Substitutions in an antibody Fv against a Metabacillus DUF1064 protein

The target was a DUF1064 domain-containing protein from Metabacillus.

Target sequence: MKILKLSKKAYKQYTTTVKGNEDTDMDQVARKLTRNIQIVKEKVERHKWMKEKLIHESMFWTTYCYGDLHIKVWNGKVIRVKNFQGDNEFEFFVPKRRYEQISKQLRIEGYEKKFSRKKNNRKFV

Starting Fv, with each chain numbered sequentially: VH: EVQLVESGGGLVQPGGSLRLSCAASGFTISDYIIHWVRQAPGKGLEWVASIDLYDGLTSYADSVKGRFTISADTSKNTAYLQMNSLRAEDTAVYYCARDPEATSFIPSFSLAYWGQGTLVTVSS VL: DIQMTQSPSSLSASVGDRVTITCRASQSVYSYLAWYQQKPGKAPKLLIYSASSLQSGVPSRFSGSRSGTDFTLTISSLQPEDFATYYCQQGYKGPLTFGQGTKVEIK

Modelled complex:
């Protein structure tokens, strides 16, 4: 999974409008946006009818709609981001397992491998 | 109020060059996508090129790639189409046009405003 | 490239008639479809954008609809000023492409 390049403008748009990311560095924002786009792509792959709502190809760029977060991509680079922050009439479910797997794969900070640990007790009874 | 005025058309020999201008008034071109569309005599409409001035991106029809260059001078609020290596099939009225609203993430690419056109004739 | 096939190429109609023009896309363009009116010697004028949205200043007798890749422009009661050539255009994917036009003539 290739990490998308990120423009300075898209970085500022992300960190000012996506809550909890005010101090996230540029490399980590690029990884988070790559995750968002991968989830959109996988959702359209499973549900082809969603393409009209979630992926908008134009003569210049492609726009990916990750819920309220719209992500404009040109030539492998995120050039703009807009977060509508609210009233999305279209419900967008994020599959938690895939979100966590992609987060680990992309080495996004705060995604430790929180597996259910089997309790291995050395007690013999 | 929104106006687009093309100029620079004329008669040119095959292989020649021309530069068309699209002078805009009533809006700031740097916020919009500007298009060139041509119409050969008695024929339909053909898209030629577009420029997104907000993101600095261009796109061209295959029939003109490598020969035509779309550009703009924002200080003059004017877009340009530089046409090189002209051919007889480039003979047309050339229109500039604009989308209905400022550039968005999901533009309609509907041409709400048009100039009156400028005639380019390429004749040997 | 996405081809736009308009039909009919021409039609004759009387004032007051209901006129229907169709446009078919060679692949899905979703709702990224515009309709234009053009009179001789004039620039095209946008009538309908986004398949069914009426452009400001356009009379309500004009309407657009979509069924899959088939699009329809309807003039509910033709007026003398509506005799013109009509074009559809897709704006989904580059290159932008137009239908070949439909000439509406007075009967």

Every structure described here, and every gain, loss or lack of change, was computed rather than measured.

Round 1. Heavy-chain F105I replaced a CDR-H3 ring that lay against target T63, H70, I71, K72, R80, V81 and K82. Predicted affinity was lower, and the starting design remained the current lead. Isoleucine lost the packing against T63 and I71 and a backbone hydrogen bond to target W61. The smaller, branched side chain probably could not cover this broad patch of strands.

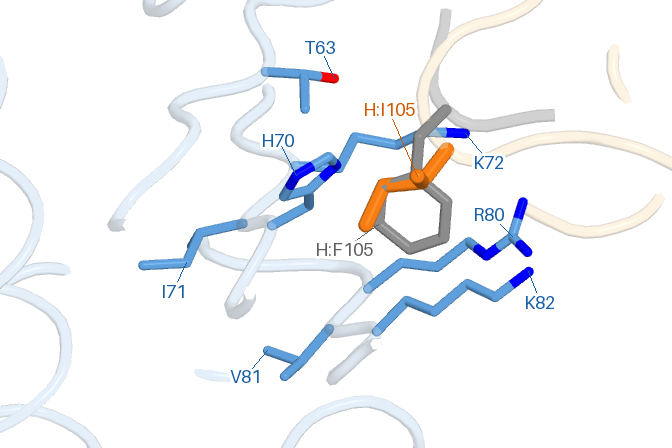
Heavy-chain F105I, with the old side chain in gray, the new one in orange, and target residues including T63, H70, K72 and R80 in blue. The close-ups each come from a single predicted structure, whose polar contacts are dashed; the text counts only contacts that most of the models share.

Round 2. Heavy-chain I33, in CDR-H1, rested against target F60 before the substitution I33T. The modelled interaction was about as strong as before, and isoleucine stayed. Threonine still reached F60, suggesting that either branched side chain could supply this contact.

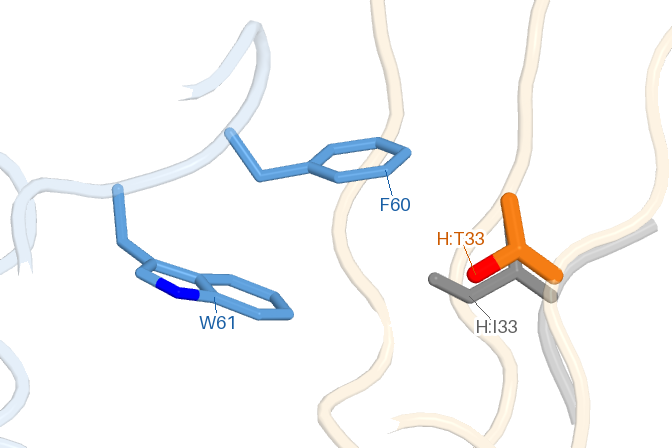
Heavy-chain I33T beside target F60 and W61.

Round 3. Heavy-chain T58D put a negative charge at a CDR-H2 position that only grazed target F60. Predicted affinity hardly moved, so the current lead was unchanged. Aspartate remained just as peripheral and formed no salt bridge, which may explain why its charge mattered little.

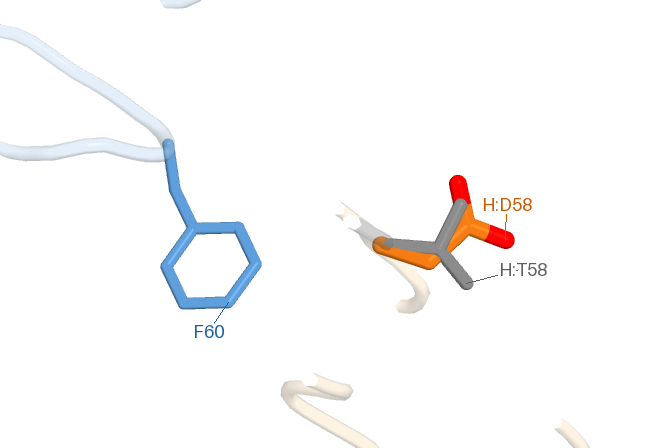
Heavy-chain T58D near target F60.

Round 4. Heavy-chain Y54D and T58S were combined with light-chain Y32K. Heavy-chain Y54 had packed against and hydrogen-bonded to target R80, heavy-chain T58 had skimmed target F60, and light-chain Y32 had hydrogen-bonded to target H56. The result was a better predicted binder and became the current lead. Heavy-chain D54 kept the backbone hydrogen bond to R80 and added a salt bridge, while the new serine and lysine made little contact. Light-chain S31 also gained a backbone hydrogen bond to target E52. Pairing an acid with R80 plausibly helped, but no substitution was tested alone.

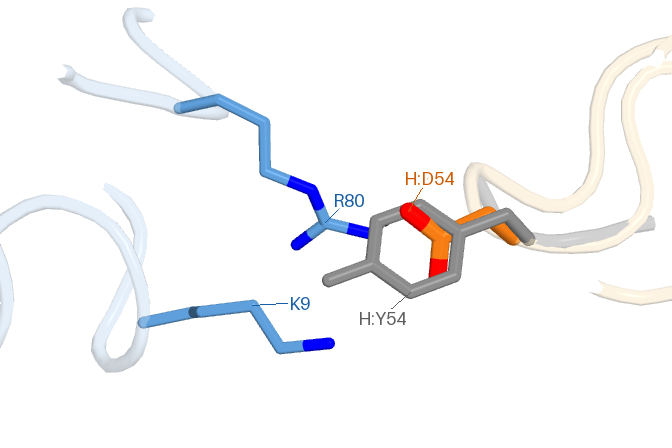
Heavy-chain Y54D with target K9 and R80.

Round 5. Light-chain Y92L removed a CDR-L3 tyrosine that lay against target E57 and hydrogen-bonded to it. By the model, the variant was about as likely to bind as the current lead, and it was not retained. Leucine only brushed target E57 and S58, so the tyrosine's contacts apparently contributed little at this stage.

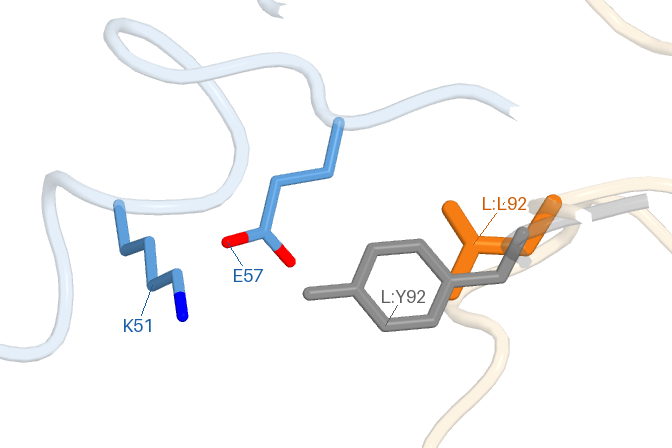
Light-chain Y92L with target K51 and E57.

Round 6. In CDR-H3, heavy-chain P107W exchanged a proline resting on target W61 for a large aromatic residue. The modelled interaction got weaker, and proline was kept. Tryptophan still met W61, but heavy-chain F109 lost contact with target F60, and light-chain K93 lost its salt bridge to target E57. Added bulk, or the loss of proline's backbone constraint, may have disturbed the neighboring contacts.

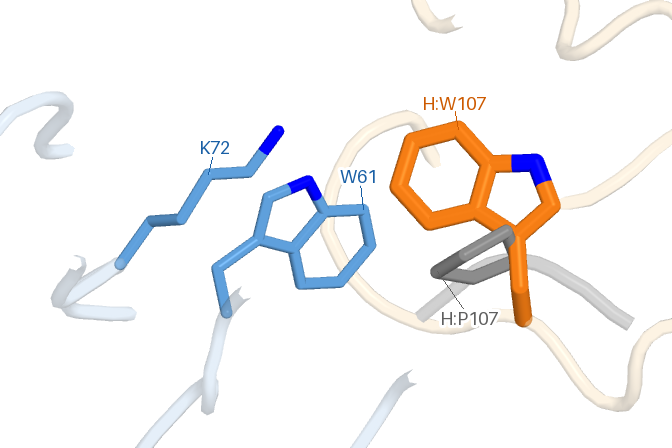
Heavy-chain P107W with target W61 and K72.

Round 7. Heavy-chain D55S removed a CDR-H2 aspartate that formed salt bridges with target K72 and R80 and touched target I79. Predicted affinity was higher, making this the current lead. Serine itself made only faint contacts, but heavy-chain A102 and S104 gained backbone hydrogen bonds to K72. With heavy-chain D54 already paired to R80, an adjacent acid may have cost more in repulsion and lost hydration than its salt bridges returned.

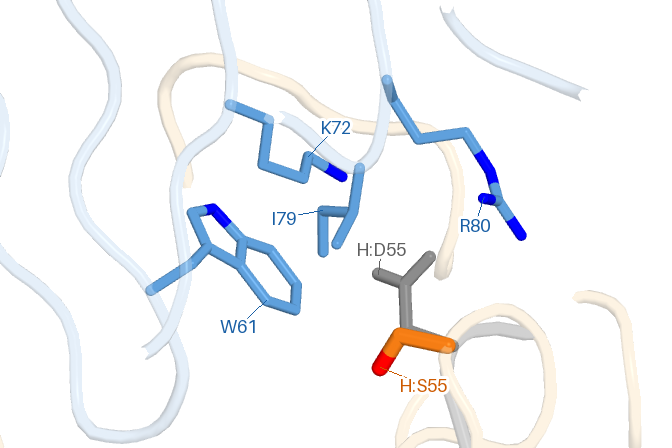
Heavy-chain D55S among target W61, K72, I79 and R80.

Round 8. Heavy-chain S59L and light-chain G94M enlarged a serine that contacted target M59 and a glycine that grazed target S58 and M59. This poorer predicted binder was set aside. Both new side chains packed against M59, and the leucine also reached target F60. The extra hydrophobic contact may have come with crowding around this target loop, though the effects of the two substitutions could not be separated.

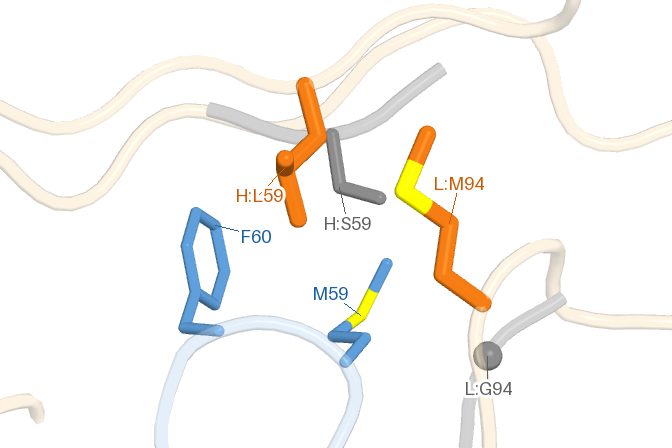
Heavy-chain S59L and light-chain G94M around target M59 and F60.

Round 9. Light-chain G94F changed only that CDR-L3 glycine at the edge of target S58 and M59. Predicted affinity was far lower, and glycine stayed. The ring lay against target M59 and F60, while neighboring light-chain K93 lost its contacts with target E57 and S58. The loop probably needed glycine's small size or backbone freedom, a reading that also fitted the methionine variant.

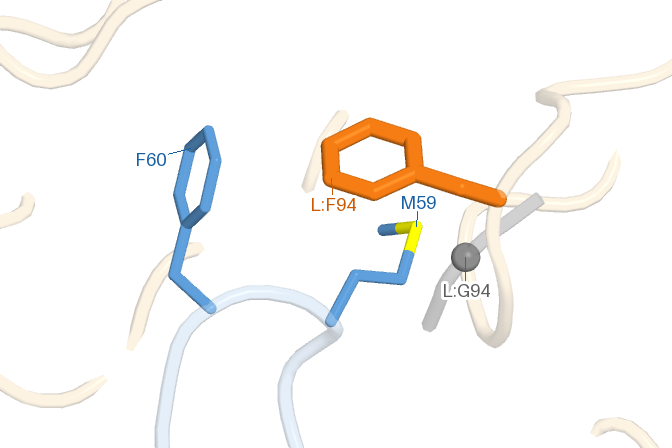
Light-chain G94F beside target M59 and F60.

Round 10. Heavy-chain F109I replaced the CDR-H3 ring that spanned target S58, M59 and F60. By the model, the variant was much less likely to bind, so it was dropped. Isoleucine touched target S58, F60 and W61 but no longer M59. Hydrophobicity alone seemed insufficient here, and the reach and flat face of phenylalanine probably mattered.

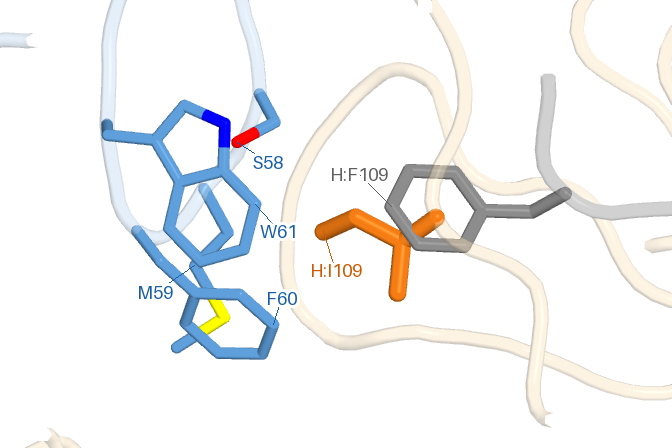
Heavy-chain F109I with target S58, M59, F60 and W61.

Round 11. Heavy-chain S50H came with light-chain S31N and K93Y. Heavy-chain S50 had contacted target F60, light-chain S31 had skimmed target E52, and light-chain K93 had touched target S58 and formed a salt bridge with target E57. The modelled interaction got much weaker, and none was kept. Histidine still met F60, but heavy-chain I33 and D52 lost their contacts with it. Asparagine remained marginal, and tyrosine gave up the salt bridge for only glancing contacts. Disturbed packing around F60 was one possible cause among these simultaneous changes.

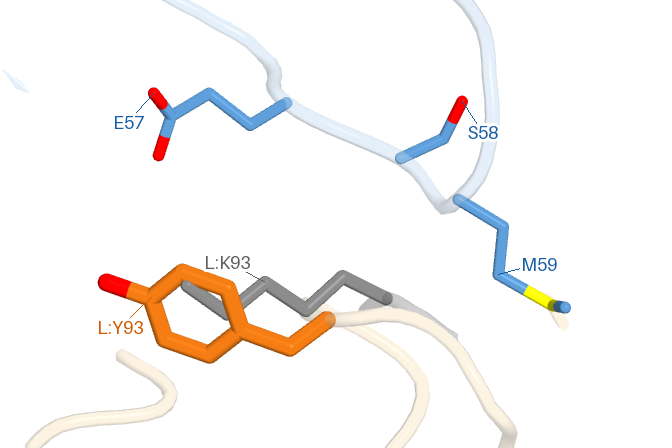
Light-chain K93Y near target E57, S58 and M59.

Round 12. Light-chain K93P replaced the same lysine, with its salt bridge to target E57 and its contact with target S58. The variant was a better predicted binder and took over as the current lead. Proline packed against E57, and its backbone hydrogen-bonded to that of target M59. Light-chain K32 also gained a hydrogen bond to target H56. The salt bridge therefore appeared dispensable, perhaps because proline held CDR-L3 in a shape that matched the target loop.

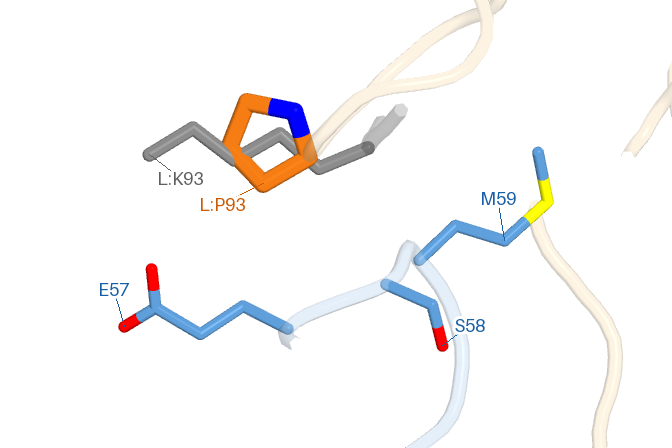
Light-chain K93P near target E57, S58 and M59.

Round 13. Heavy-chain D52F put a ring in place of a CDR-H2 aspartate lying against target F60 and W61. Predicted affinity fell, and aspartate was retained. Phenylalanine touched the same residues, but heavy-chain D54 lost its backbone hydrogen bond to target R80. Despite its aromatic neighbors, the larger side chain may have pushed CDR-H2 out of position.

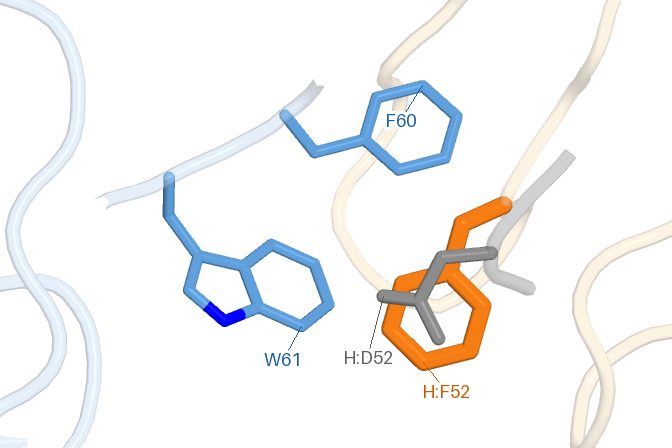
Heavy-chain D52F beside target F60 and W61.

Round 14. Heavy-chain S50W and T103M were made together with light-chain G94M. In the current lead, the serine contacted target M59, the threonine rested on target W61, and the glycine scarcely reached M59. The combination was a far poorer predicted binder and was discarded. The Fv could not be placed reliably on the target, so no contacts were available to explain the result. Crowding was a reasonable guess, given the earlier variants that enlarged heavy-chain S50 or light-chain G94.

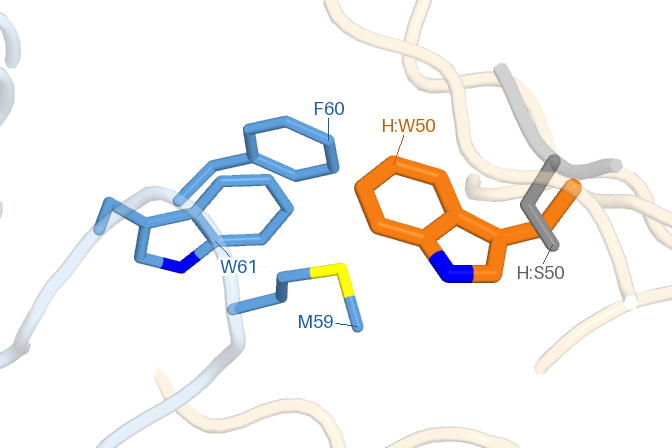
Heavy-chain S50W with target M59, F60 and W61.

Round 15. Heavy-chain S58T restored the original threonine at the fringe of target F60, while light-chain L96M replaced a leucine packed against target M59. The modelled interaction got stronger, and both were carried forward. Methionine kept the M59 contact and threonine stayed peripheral. Elsewhere, heavy-chain S59 gained contact with target F60, heavy-chain I106 with target T63, and light-chain Y92 with target S58. A flexible methionine may have let the surfaces settle together, although its contribution was not isolated.

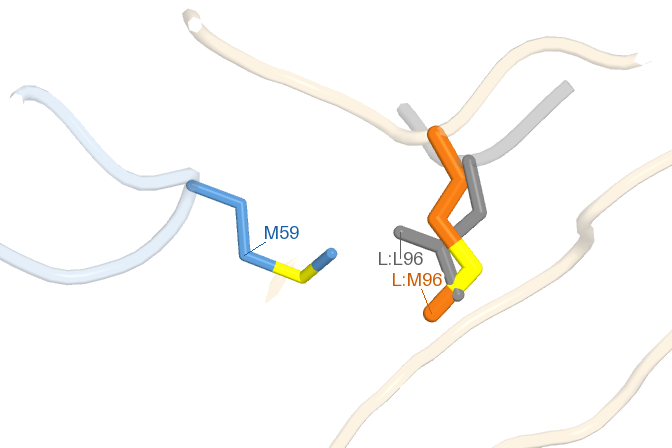
Light-chain L96M beside target M59.

The design from round 15 was the best overall and a far better predicted binder than the start. It carried heavy-chain Y54D and D55S with light-chain Y32K, K93P and L96M.

Final Fv: VH: EVQLVESGGGLVQPGGSLRLSCAASGFTISDYIIHWVRQAPGKGLEWVASIDLDSGLTSYADSVKGRFTISADTSKNTAYLQMNSLRAEDTAVYYCARDPEATSFIPSFSLAYWGQGTLVTVSS VL: DIQMTQSPSSLSASVGDRVTITCRASQSVYSKLAWYQQKPGKAPKLLIYSASSLQSGVPSRFSGSRSGTDFTLTISSLQPEDFATYYCQQGYPGPMTFGQGTKVEIK

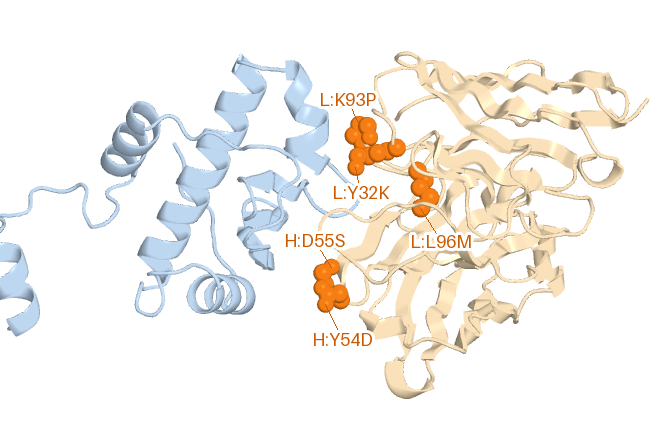
The final complex, with the target in pale blue, the binder in pale orange, and side chains that differ from the start as orange spheres.

Against this target, the predictions favored phenylalanine at two CDR-H3 positions: heavy-chain F105 across the strands bearing target T63, K72 and R80, and heavy-chain F109 on the target loop from S58 to F60. Near R80, they favored an acid at heavy-chain position 54, adopted as part of a combination, with a small neutral residue beside it at position 55. In CDR-L3, the preferred arrangement was light-chain P93 and G94, with hydrophobic M96 against target M59. In the final model, the glycine's backbone hydrogen-bonded to that of target E57.

Heavy-chain positions 33 and 58 and light-chain position 92 tolerated the substitutions tried. The predictions disfavored shrinking either phenylalanine to isoleucine and adding bulk around target M59, F60 and W61. Single substitutions showed the cost of bulk at heavy-chain D52 and P107 and light-chain G94, while combinations only suggested it at heavy-chain S50 and S59. At these positions, the predictions favored compact residues that left room for the target's own large side chains.